The starting design was a nanobody of 113 residues, modelled against a transcriptional regulator of the MarR family from Haloarculaceae. Its binding loops, CDR1 to CDR3, lay over the target's first helix and the surface around it, where acidic side chains bordered a hydrophobic patch.

Target sequence, possibly one domain of the protein: MNEVDDSILEFFASQDESLVLSPALVWYNLHDQLELIDKSHETVARRMRKLSKRGLLEKVNDGKGYYALTQKGRDYLEGDLEADDLRLSDE

Starting nanobody sequence: DVQLQASGGGSVQAGGSLRLSCVASQNNIRLYLAGWYRQVPGSQRERVALILSGRTKYAGSVEGRFTISRDNAKNSIYLQMNNLKPEDSAVYYCRAYPRGQYWGQGTQVTVSS

Computed backbone of the complex, before any changes:
């Protein structure tokens, strides 16, 4: 997990339910509108792909780069996951 | 729809400190993206501080003097206000971004010279 990953996941969780967002929209809001991160769009996109591999986000509508927060992602934010639940994705 | 409770306001002399608190009253509301705003009568609300995942943004007029923080276990955010100035006098509001943006009730801060 990287420092910006929690910001991405919490941004999704603040939107309630399975809202679908692209990396461009996540970046635009976090970087330009809210000025809460200093990372590039490409960095945010790369982290969202890694979060999807960890099962914390899921891709929606194959191949279009749209993501939603999973229940595993919500459980992570609540502190309800064990370290073994994250082991595959702990790079 | 008001589901946030702000408290901690009061009167203090210039140079003093106050700590504001805001608690979400329902278990299903989480303060992931949240912040503090203030308003002087006759003016628009001004954003004072935002917090998301330990990241913060402050208005330039309060940077270095105010600190926002979050306590997930208590479902609360705080605003520590140090070195208060008369121009900080306002009603302070908390805001959260669960589904359907929420505002807290305001708490009055009055700073005397």
């Amino acid at each position: 997990m990287n420092e910006v990953d929690d910001s991405i996941l919490e941004f999704f969780a603040s939107q309630d339910e399975s809202l679908v967002l692209s990396p461009a929209l996540v970046w635009y809001n976090l970087h330009d509108q809210l000025e809460l991160i200093d990372k590039s769009h490409e960095t945010v996109a790369r982290r969202m792909r890694k979060l999807s591999k960890r099962g914390l986000l899921e891709k929606v509508n194959d191949g279009k780069g749209y993501y939603a927060l999973t229940q595993k992602g919500r459980d992570y934010l609540e502190g309800d996951l064990e370290a073994d639940d994250l082991r595959l994705s702990d790079e | 729809d008001v589901q946030l409770q702000a408290s901690g306001g009061g009167s203090v002399q210039a140079g003093g400190s106050l700590r504001l608190s805001c608690v979400a009253s329902q278990n299903n509301i989480r303060l992931y993206l949240a912040g503090w705003y203030r308003q002087v009568p006759g003016s628009q609300r001004e954003r004072v501080a935002l917090i998301l995942s330990g990241r913060t943004k402050y208005a330039g007029s309060v940077e270095g003097r105010f600190t926002i923080s979050r306590d997930n276990a208590k479902n609360s955010i705080y605003l520590q206000m140090n070195n208060l100035k008369p121009e900080d006098s306002a009603v302070y509001y908390c805001r959260a971004y669960p589904r359907g943006q929420y505002w807290g009730q305001g708490t009055q801060v009055t700073v005397s010279s």

Residues are numbered sequentially along each chain, not by an antibody scheme. In CDR1, Arg30 formed a salt bridge with target Glu78, Tyr32 hydrogen-bonded to the same glutamate while resting on target Glu10, Ala13 and Leu77, and Leu33 met target Leu34. In CDR2, Leu52 and Ser53 lay against target Ser7 and Glu10, while Arg55 and Lys57 paired with target Glu3 and Glu35, respectively. Further salt bridges joined framework Arg70 to target Glu10 and CDR3 Arg99 to target Glu17.

All structures were computed, and the effect of each mutation was inferred from a model's assessment of the interface, not measured. Each variant was built from, and compared with, the best sequence so far, called the working design.

The first variant combined p.Leu31Phe in CDR1 with p.Leu52Ile and p.Lys57Tyr in CDR2. It was far less likely to bind, by the model, and was discarded. No reliable pose emerged, so only the old contacts offered clues. Binder Leu31 had made no steady contact, but Leu52 had fitted against target Ser7, Glu10 and Leu36, and a neutral tyrosine could not reproduce the salt bridge from Lys57 to target Glu35.

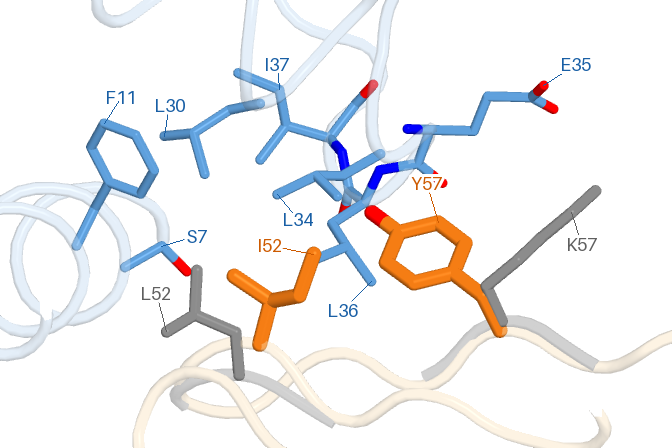
Mutations p.Leu52Ile and p.Lys57Tyr, laid onto the earlier pose, with old side chains in gray, new ones in orange and target residues, including Ser7, Glu35 and Leu36, in blue. Each close-up shows one of several predicted models, with close polar atoms joined by dashes; the text counts only contacts that most of the models share.

Three adjacent CDR2 mutations, p.Leu52Ile, p.Ser53Asn and p.Gly54Lys, were together predicted to impair binding severely. The model could not place this nanobody with confidence. Binder Ser53 had nestled against target Asp6, Ser7 and Glu10, with a backbone hydrogen bond to the last. Larger side chains there and at the neighboring glycine may have crowded this close approach, and the starting sequence was retained.

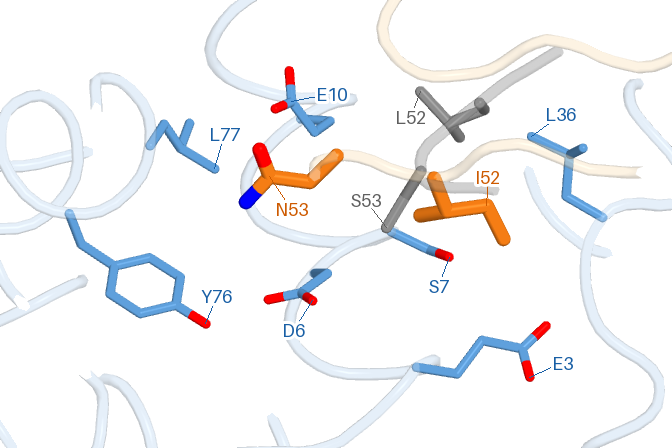
Mutations p.Ser53Asn and p.Leu52Ile beside target Asp6, Ser7, Glu10 and Leu36.

The single CDR2 mutation p.Arg55Tyr was predicted to improve binding. The arginine had made a salt bridge with target Glu3, hydrogen-bonded to Ser7 and leaned on Ile37. Tyrosine instead lay across target Glu3, Val4, Ser7, Leu36 and Ile37. Covering this partly hydrophobic surface with a ring was apparently worth more than the charge pair, even on an acidic target. This variant became the working design.

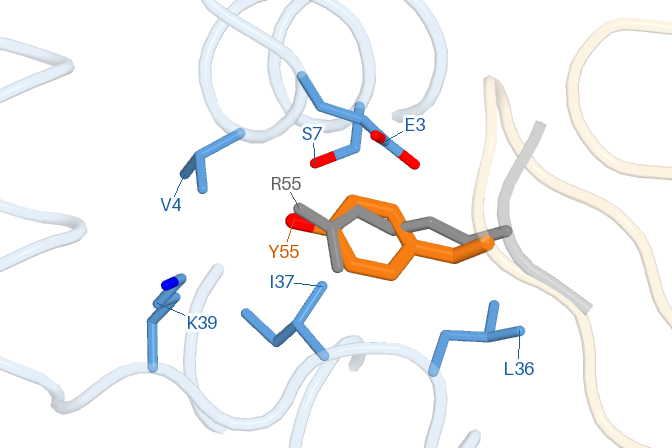
Mutation p.Arg55Tyr among target Glu3, Val4, Ser7, Leu36 and Ile37.

In CDR3, p.Tyr97Asn was predicted to be harmless but of no clear benefit, and it was not adopted. Tyrosine had only grazed target Ser14, whereas asparagine settled against it. The aromatic ring therefore seemed dispensable, although the closer contact brought no evident gain.

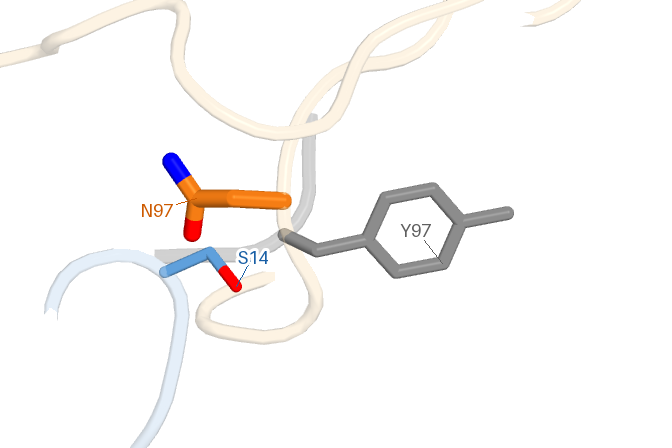
Mutation p.Tyr97Asn next to target Ser14.

Made alone, p.Leu52Ile left the nanobody about as likely to bind, by the model. Isoleucine preserved the leucine's current contacts with target Ser7, Glu10, Phe11 and Leu36 and also reached target Leu30. The site seemed to accept either isomer, which suggested that the accompanying mutations had caused the losses in the first two variants, though those lacked Tyr55. The working design kept Leu52.

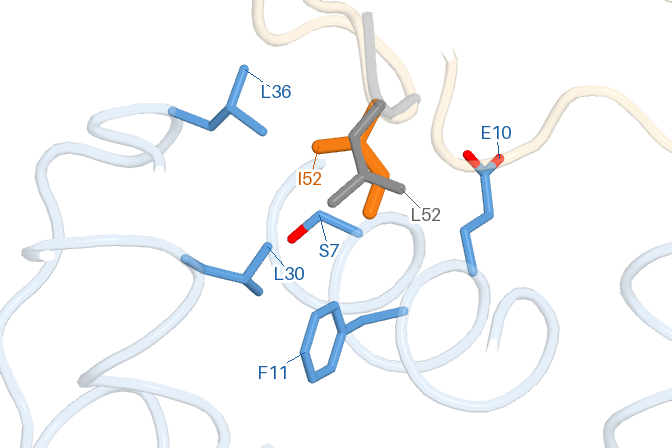
Mutation p.Leu52Ile with target Ser7, Glu10, Phe11, Leu30 and Leu36.

A variant carrying p.Tyr32Val, p.Ser53Lys and p.Tyr97Leu, one in each loop, was expected to hurt binding badly and was rejected. It had no dependable pose. Valine lacks both the reach with which Tyr32 had covered target Glu10, Ala13 and Leu77 and the hydroxyl that had bonded to target Glu78. Lysine, meanwhile, put a long chain where Ser53 had sat close to the target helix. Either change could have been responsible.

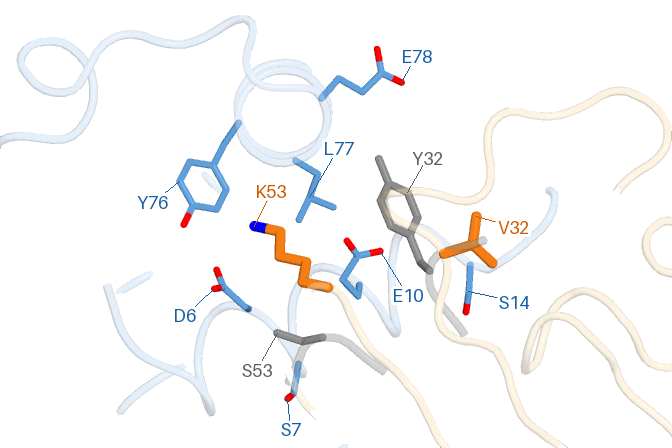
Mutations p.Ser53Lys and p.Tyr32Val near target Asp6, Ser7, Glu10, Leu77 and Glu78.

Next, p.Leu31Phe in CDR1 was joined by p.Tyr97Asp and p.Arg99Gly in CDR3. The combination was predicted to be helpful, and all three mutations entered the working design. Binder Arg99 had by this stage lost its initial salt bridge and merely brushed target Ser14 and Gln15. Glycine in its place formed a backbone-to-backbone hydrogen bond with Ser14, against which binder Asp97 and Tyr32 also came to rest. Glycine's conformational freedom may have let the loop draw closer, but its contribution was not isolated. Phe31, like the leucine before it, had no steady target contact.

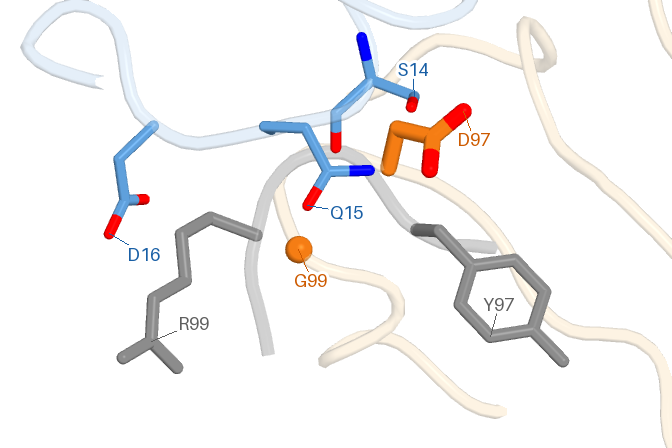
Mutations p.Arg99Gly and p.Tyr97Asp alongside target Ser14, Gln15 and Asp16.

Pairing p.Leu33Phe in CDR1 with p.Pro98Ile in CDR3 made binding much less likely, by the model, so neither was kept. Leu33 had contacted target Phe11 and Leu34, but the larger phenylalanine retained only Leu34. Ile98 scarcely reached target Ser14, although binder Gly100 gained a main-chain hydrogen bond there. A poorly fitting ring or the loss of proline's rigidity might have outweighed that bond, but these modest contact changes did not fully explain so large a drop.

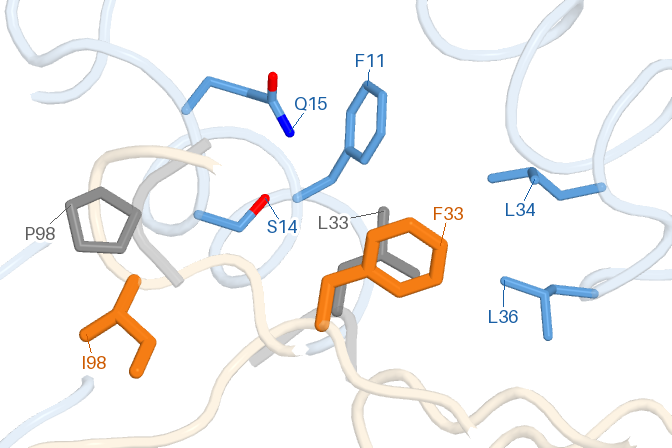
Mutations p.Leu33Phe and p.Pro98Ile with target Phe11, Ser14, Gln15 and Leu34.

The mutations p.Arg30Ser, p.Gly54Ala and p.Asp97Glu, spread over the three loops, were predicted to impair binding and were set aside. Ser30 gave up the arginine's now faint contact with target Glu78. Ala54 touched target Glu3 without the glycine's backbone hydrogen bond, and Glu97 met target Ser14 more loosely than aspartate had. Although binder Pro98 closed on Ser14, the hydrogen bonds from binder Tyr32 and Gly99 disappeared, and Tyr55 left target Val4. Small substitutions thus seemed to loosen the fit well beyond their own positions.

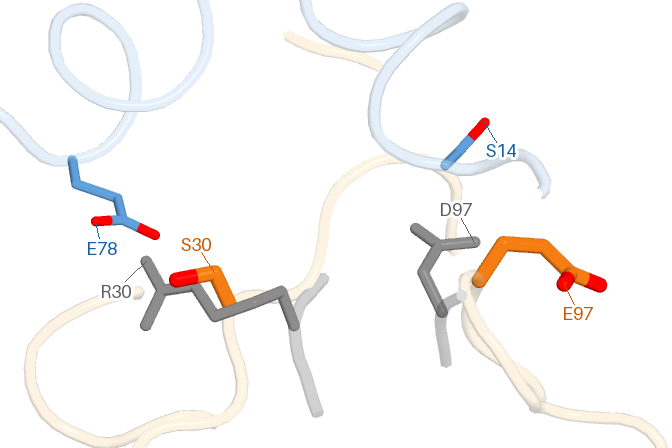
Mutations p.Asp97Glu and p.Arg30Ser with target Ser14 and Glu78.

Within CDR2, p.Leu50Phe, p.Leu52Val and p.Tyr55Arg were predicted to be very harmful as a set, and the working design stood. No convincing complex was obtained. Restoring arginine undid the earlier gain at position 55, valine shortened the side chain facing target Phe11, and phenylalanine added bulk near target Leu34 and Leu36. Together they probably spoiled the match to the hydrophobic patch.

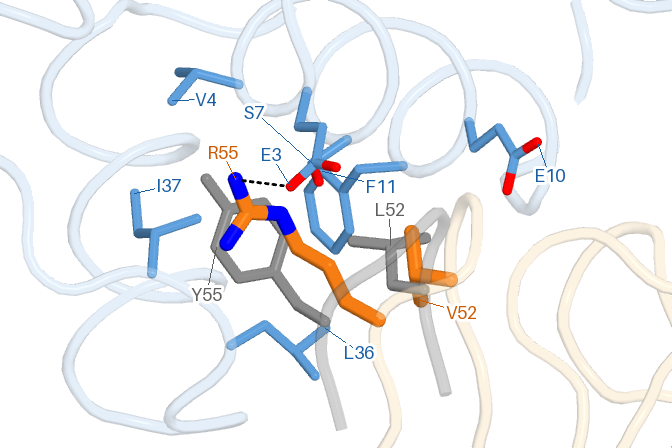
Mutations p.Tyr55Arg and p.Leu52Val facing target Val4, Ser7, Phe11, Leu36 and Ile37.

With p.Lys57Pro in CDR2 and p.Pro98Val and p.Gly100Ala in CDR3, the nanobody was far less likely to bind, by the model. Pro57 touched target Leu36 but forfeited the salt bridge to target Glu35, while the altered CDR3 positions stayed at the fringe of target Ser14. Binder Arg47 gained contacts with target Gln33 and Leu34, and Arg30 settled on target Glu78, yet Tyr32 lost its hydrogen bond and Tyr55 parted from target Val4. The new contacts evidently did not compensate, and the variant was dropped.

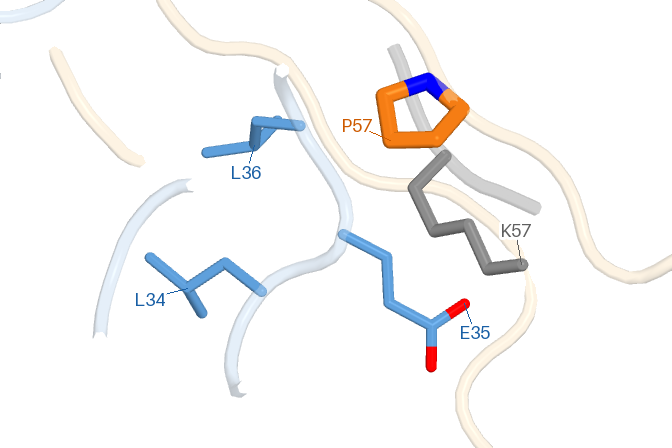
Mutation p.Lys57Pro beside target Leu34, Glu35 and Leu36.

Introducing charges through p.Tyr32Lys in CDR1 and p.Ser53Glu in CDR2 was expected to hurt greatly, and neither was carried forward. The pose was too uncertain to interpret. Lysine might appear suited to an acidic target, but it lacks the flat ring that had covered target Ala13 and Leu77. Glutamate at binder position 53 also risked repulsion from target Asp6 and Glu10.

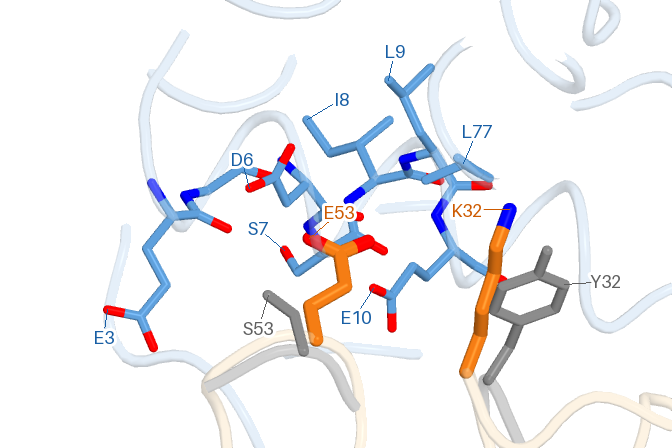
Mutations p.Tyr32Lys and p.Ser53Glu, laid onto the earlier pose, near target Asp6, Ser7, Glu10 and Leu77.

Two loop glycines were replaced by p.Gly54Arg and p.Gly99Ser, a pairing predicted to impair binding sharply. The nanobody shifted on the target. Arg54 exchanged the glycine's backbone hydrogen bond to target Glu3 for one to Asp6, and it also bonded to the backbone of target Tyr76 and Leu81. Ser99 lost hold of target Ser14, binder Leu52 left target Ser7 and Phe11, and Leu33 moved from target Leu34 to Glu10 and Leu36. The arginine's new bonds apparently belonged to a poorer overall arrangement, so both glycines stayed.

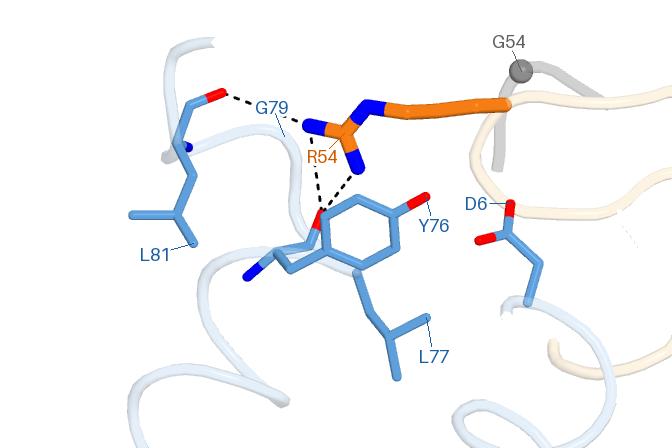
Mutation p.Gly54Arg, with the old binder laid onto the new pose, near target Asp6, Tyr76 and Leu81.

Another variant placed small polar residues in CDR1 and CDR2 through p.Tyr32Asn, p.Leu50Ser and p.Tyr55Asn. It was predicted to be highly harmful and went no further. The model found no trustworthy placement, plausibly because both interface tyrosines had gone at once. Asparagine can form hydrogen bonds, but it offers little surface to nonpolar groups such as target Leu77, Leu36 and Ile37.

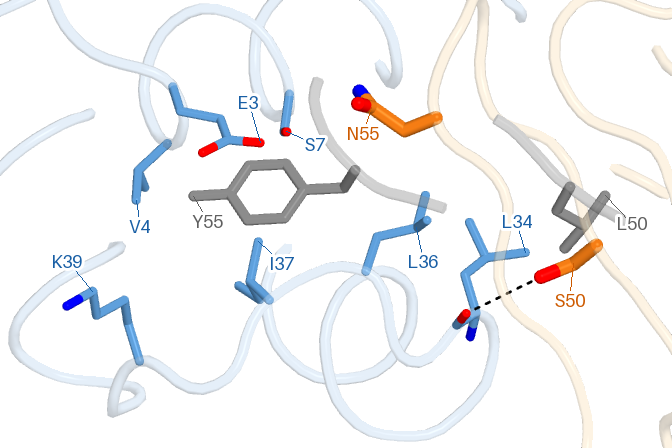
Mutations p.Tyr55Asn and p.Leu50Ser with target Val4, Leu34, Leu36 and Ile37.

Combining p.Arg30Lys in CDR1 with p.Pro98Tyr in CDR3 made the nanobody more likely to bind, by the model. Lys30 only skimmed target Glu78, as arginine had. Tyr98, however, formed a backbone-to-backbone hydrogen bond with target Ser14, and the backbones of binder Leu33 and Asp97 gained bonds to that serine too. In exchange, Tyr32 and Asp97 no longer packed against it, and Tyr32 lost its bond to Glu78. Replacing proline frees a backbone amide and relaxes the chain, which may explain the gain, although neither mutation was tested alone. Both joined the working design.

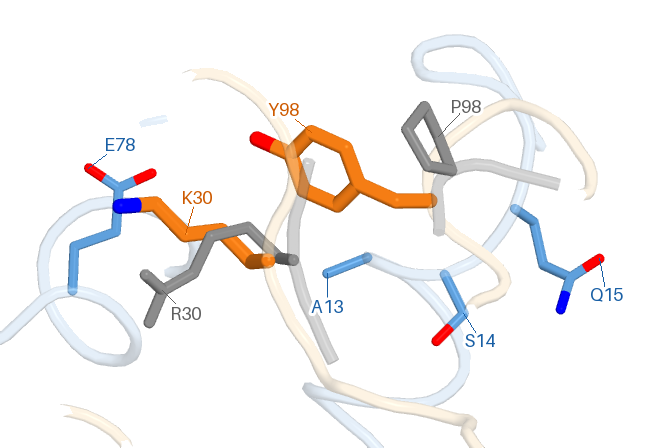
Mutations p.Pro98Tyr and p.Arg30Lys with target Ala13, Ser14, Gln15 and Glu78.

The pair p.Tyr32Thr in CDR1 and p.Leu50Gln in CDR2 was expected to hurt severely and was not retained. Threonine still reached target Glu10 but no longer Ala13 or Leu77, and glutamine made only glancing contact where Leu50 had rested on target Leu34. Binder Tyr98 picked up target Ala13, but the backbone bonds from Leu33 and Asp97 to target Ser14 vanished. Those bonds may have depended on the surrounding hydrophobic packing.

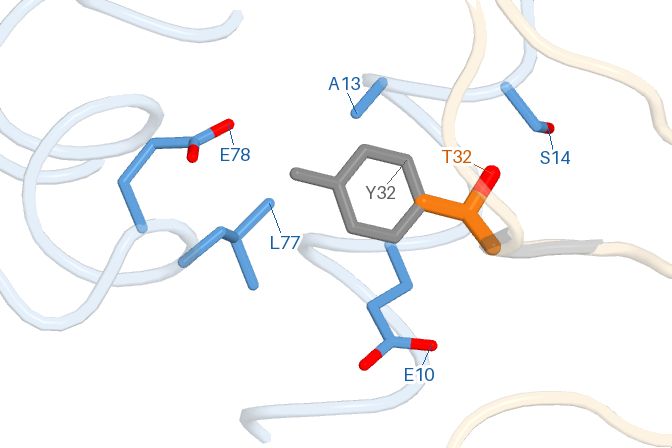
Mutation p.Tyr32Thr near target Glu10, Ala13, Ser14 and Leu77.

When p.Tyr32His, p.Ser53Lys and p.Gly100Thr were made together, binding was predicted to be greatly impaired, and the working design was left unchanged. His32 kept target Glu10 and Ala13 but missed Leu77. Lys53 preserved the backbone bond to Glu10 while losing the serine's contacts with target Glu3 and Ser7, and Thr100 had no steady partner. Backbone bonds from binder Leu33, Gly54 and Asp97 were also lost, suggesting that a smaller ring and a complementary charge were poor substitutes for a close fit.

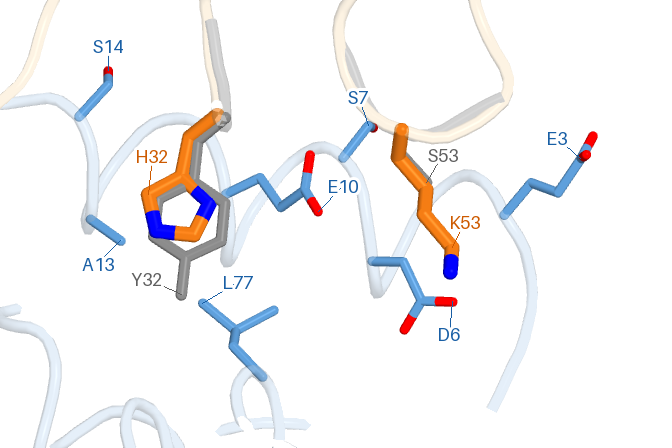
Mutations p.Ser53Lys and p.Tyr32His among target Glu3, Ser7, Glu10, Ala13 and Leu77.

A variant with p.Leu33Glu, p.Leu50Met and p.Gly99Ala was much less likely to bind, by the model, and was discarded. It could not be positioned reliably. Both leucines had lain against target Leu34, an unfavorable neighbor for a carboxylate, and alanine may have restricted the conformation that let Gly99 bond to target Ser14. The separate effects remained unresolved.

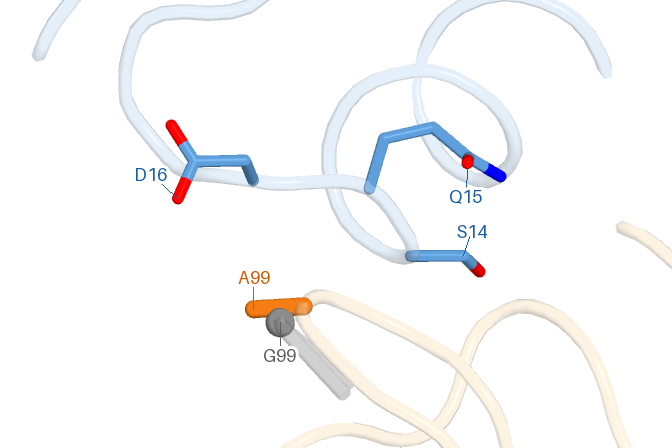
Mutation p.Gly99Ala, laid onto the earlier pose, beside target Ser14, Gln15 and Asp16.

The best design overall carried p.Arg30Lys, p.Leu31Phe, p.Arg55Tyr, p.Tyr97Asp, p.Pro98Tyr and p.Arg99Gly. It was predicted to be far more likely to bind than the starting nanobody, and its interface was modelled with confidence.

Final nanobody sequence: DVQLQASGGGSVQAGGSLRLSCVASQNNIKFYLAGWYRQVPGSQRERVALILSGYTKYAGSVEGRFTISRDNAKNSIYLQMNNLKPEDSAVYYCRADYGGQYWGQGTQVTVSS

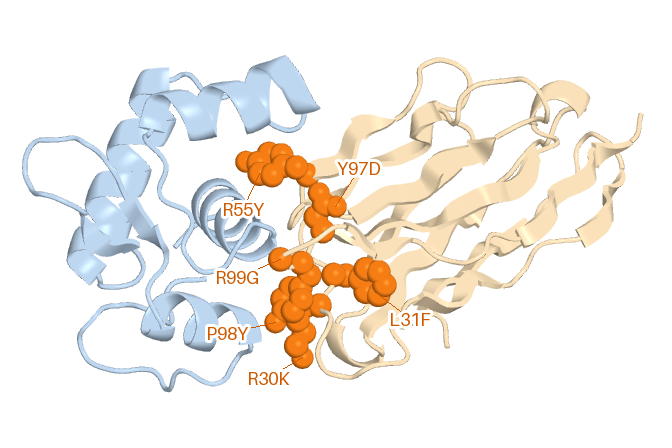
The whole final complex, with the target in pale blue, the binder in pale orange and side chains that differ from the start as orange spheres.

Against this target, the predictions favored close packing and backbone hydrogen bonds over added positive charge. The clearest preference was for tyrosine at binder position 55, spread across target Val4, Ser7, Leu36 and Ile37. Binder Tyr32 covered target Glu10, Ala13 and Leu77, and every variant replacing it fared much worse, though always with other mutations present. Aliphatic side chains completed the hydrophobic contact, with Leu33 and Leu50 on target Leu34 and either leucine or isoleucine at position 52 against target Phe11 and Leu36.

Around that core, the model favored small residues where the loops approached the first helix: Ser53 and Gly54 near target Glu3, and Gly99 in a proline-free CDR3 stretch whose backbone, from position 97 to 99, bonded to target Ser14. The salt bridges that persisted joined binder Lys57 to target Glu35 and binder Arg70 to target Glu10. On the evidence of combined mutations, the predictions argued against shrinking the tyrosines at 32 and 55, putting polar or bulkier residues in place of the interface leucines, removing Lys57, or enlarging positions 53, 54 and 99, even when the new side chain offered a complementary charge.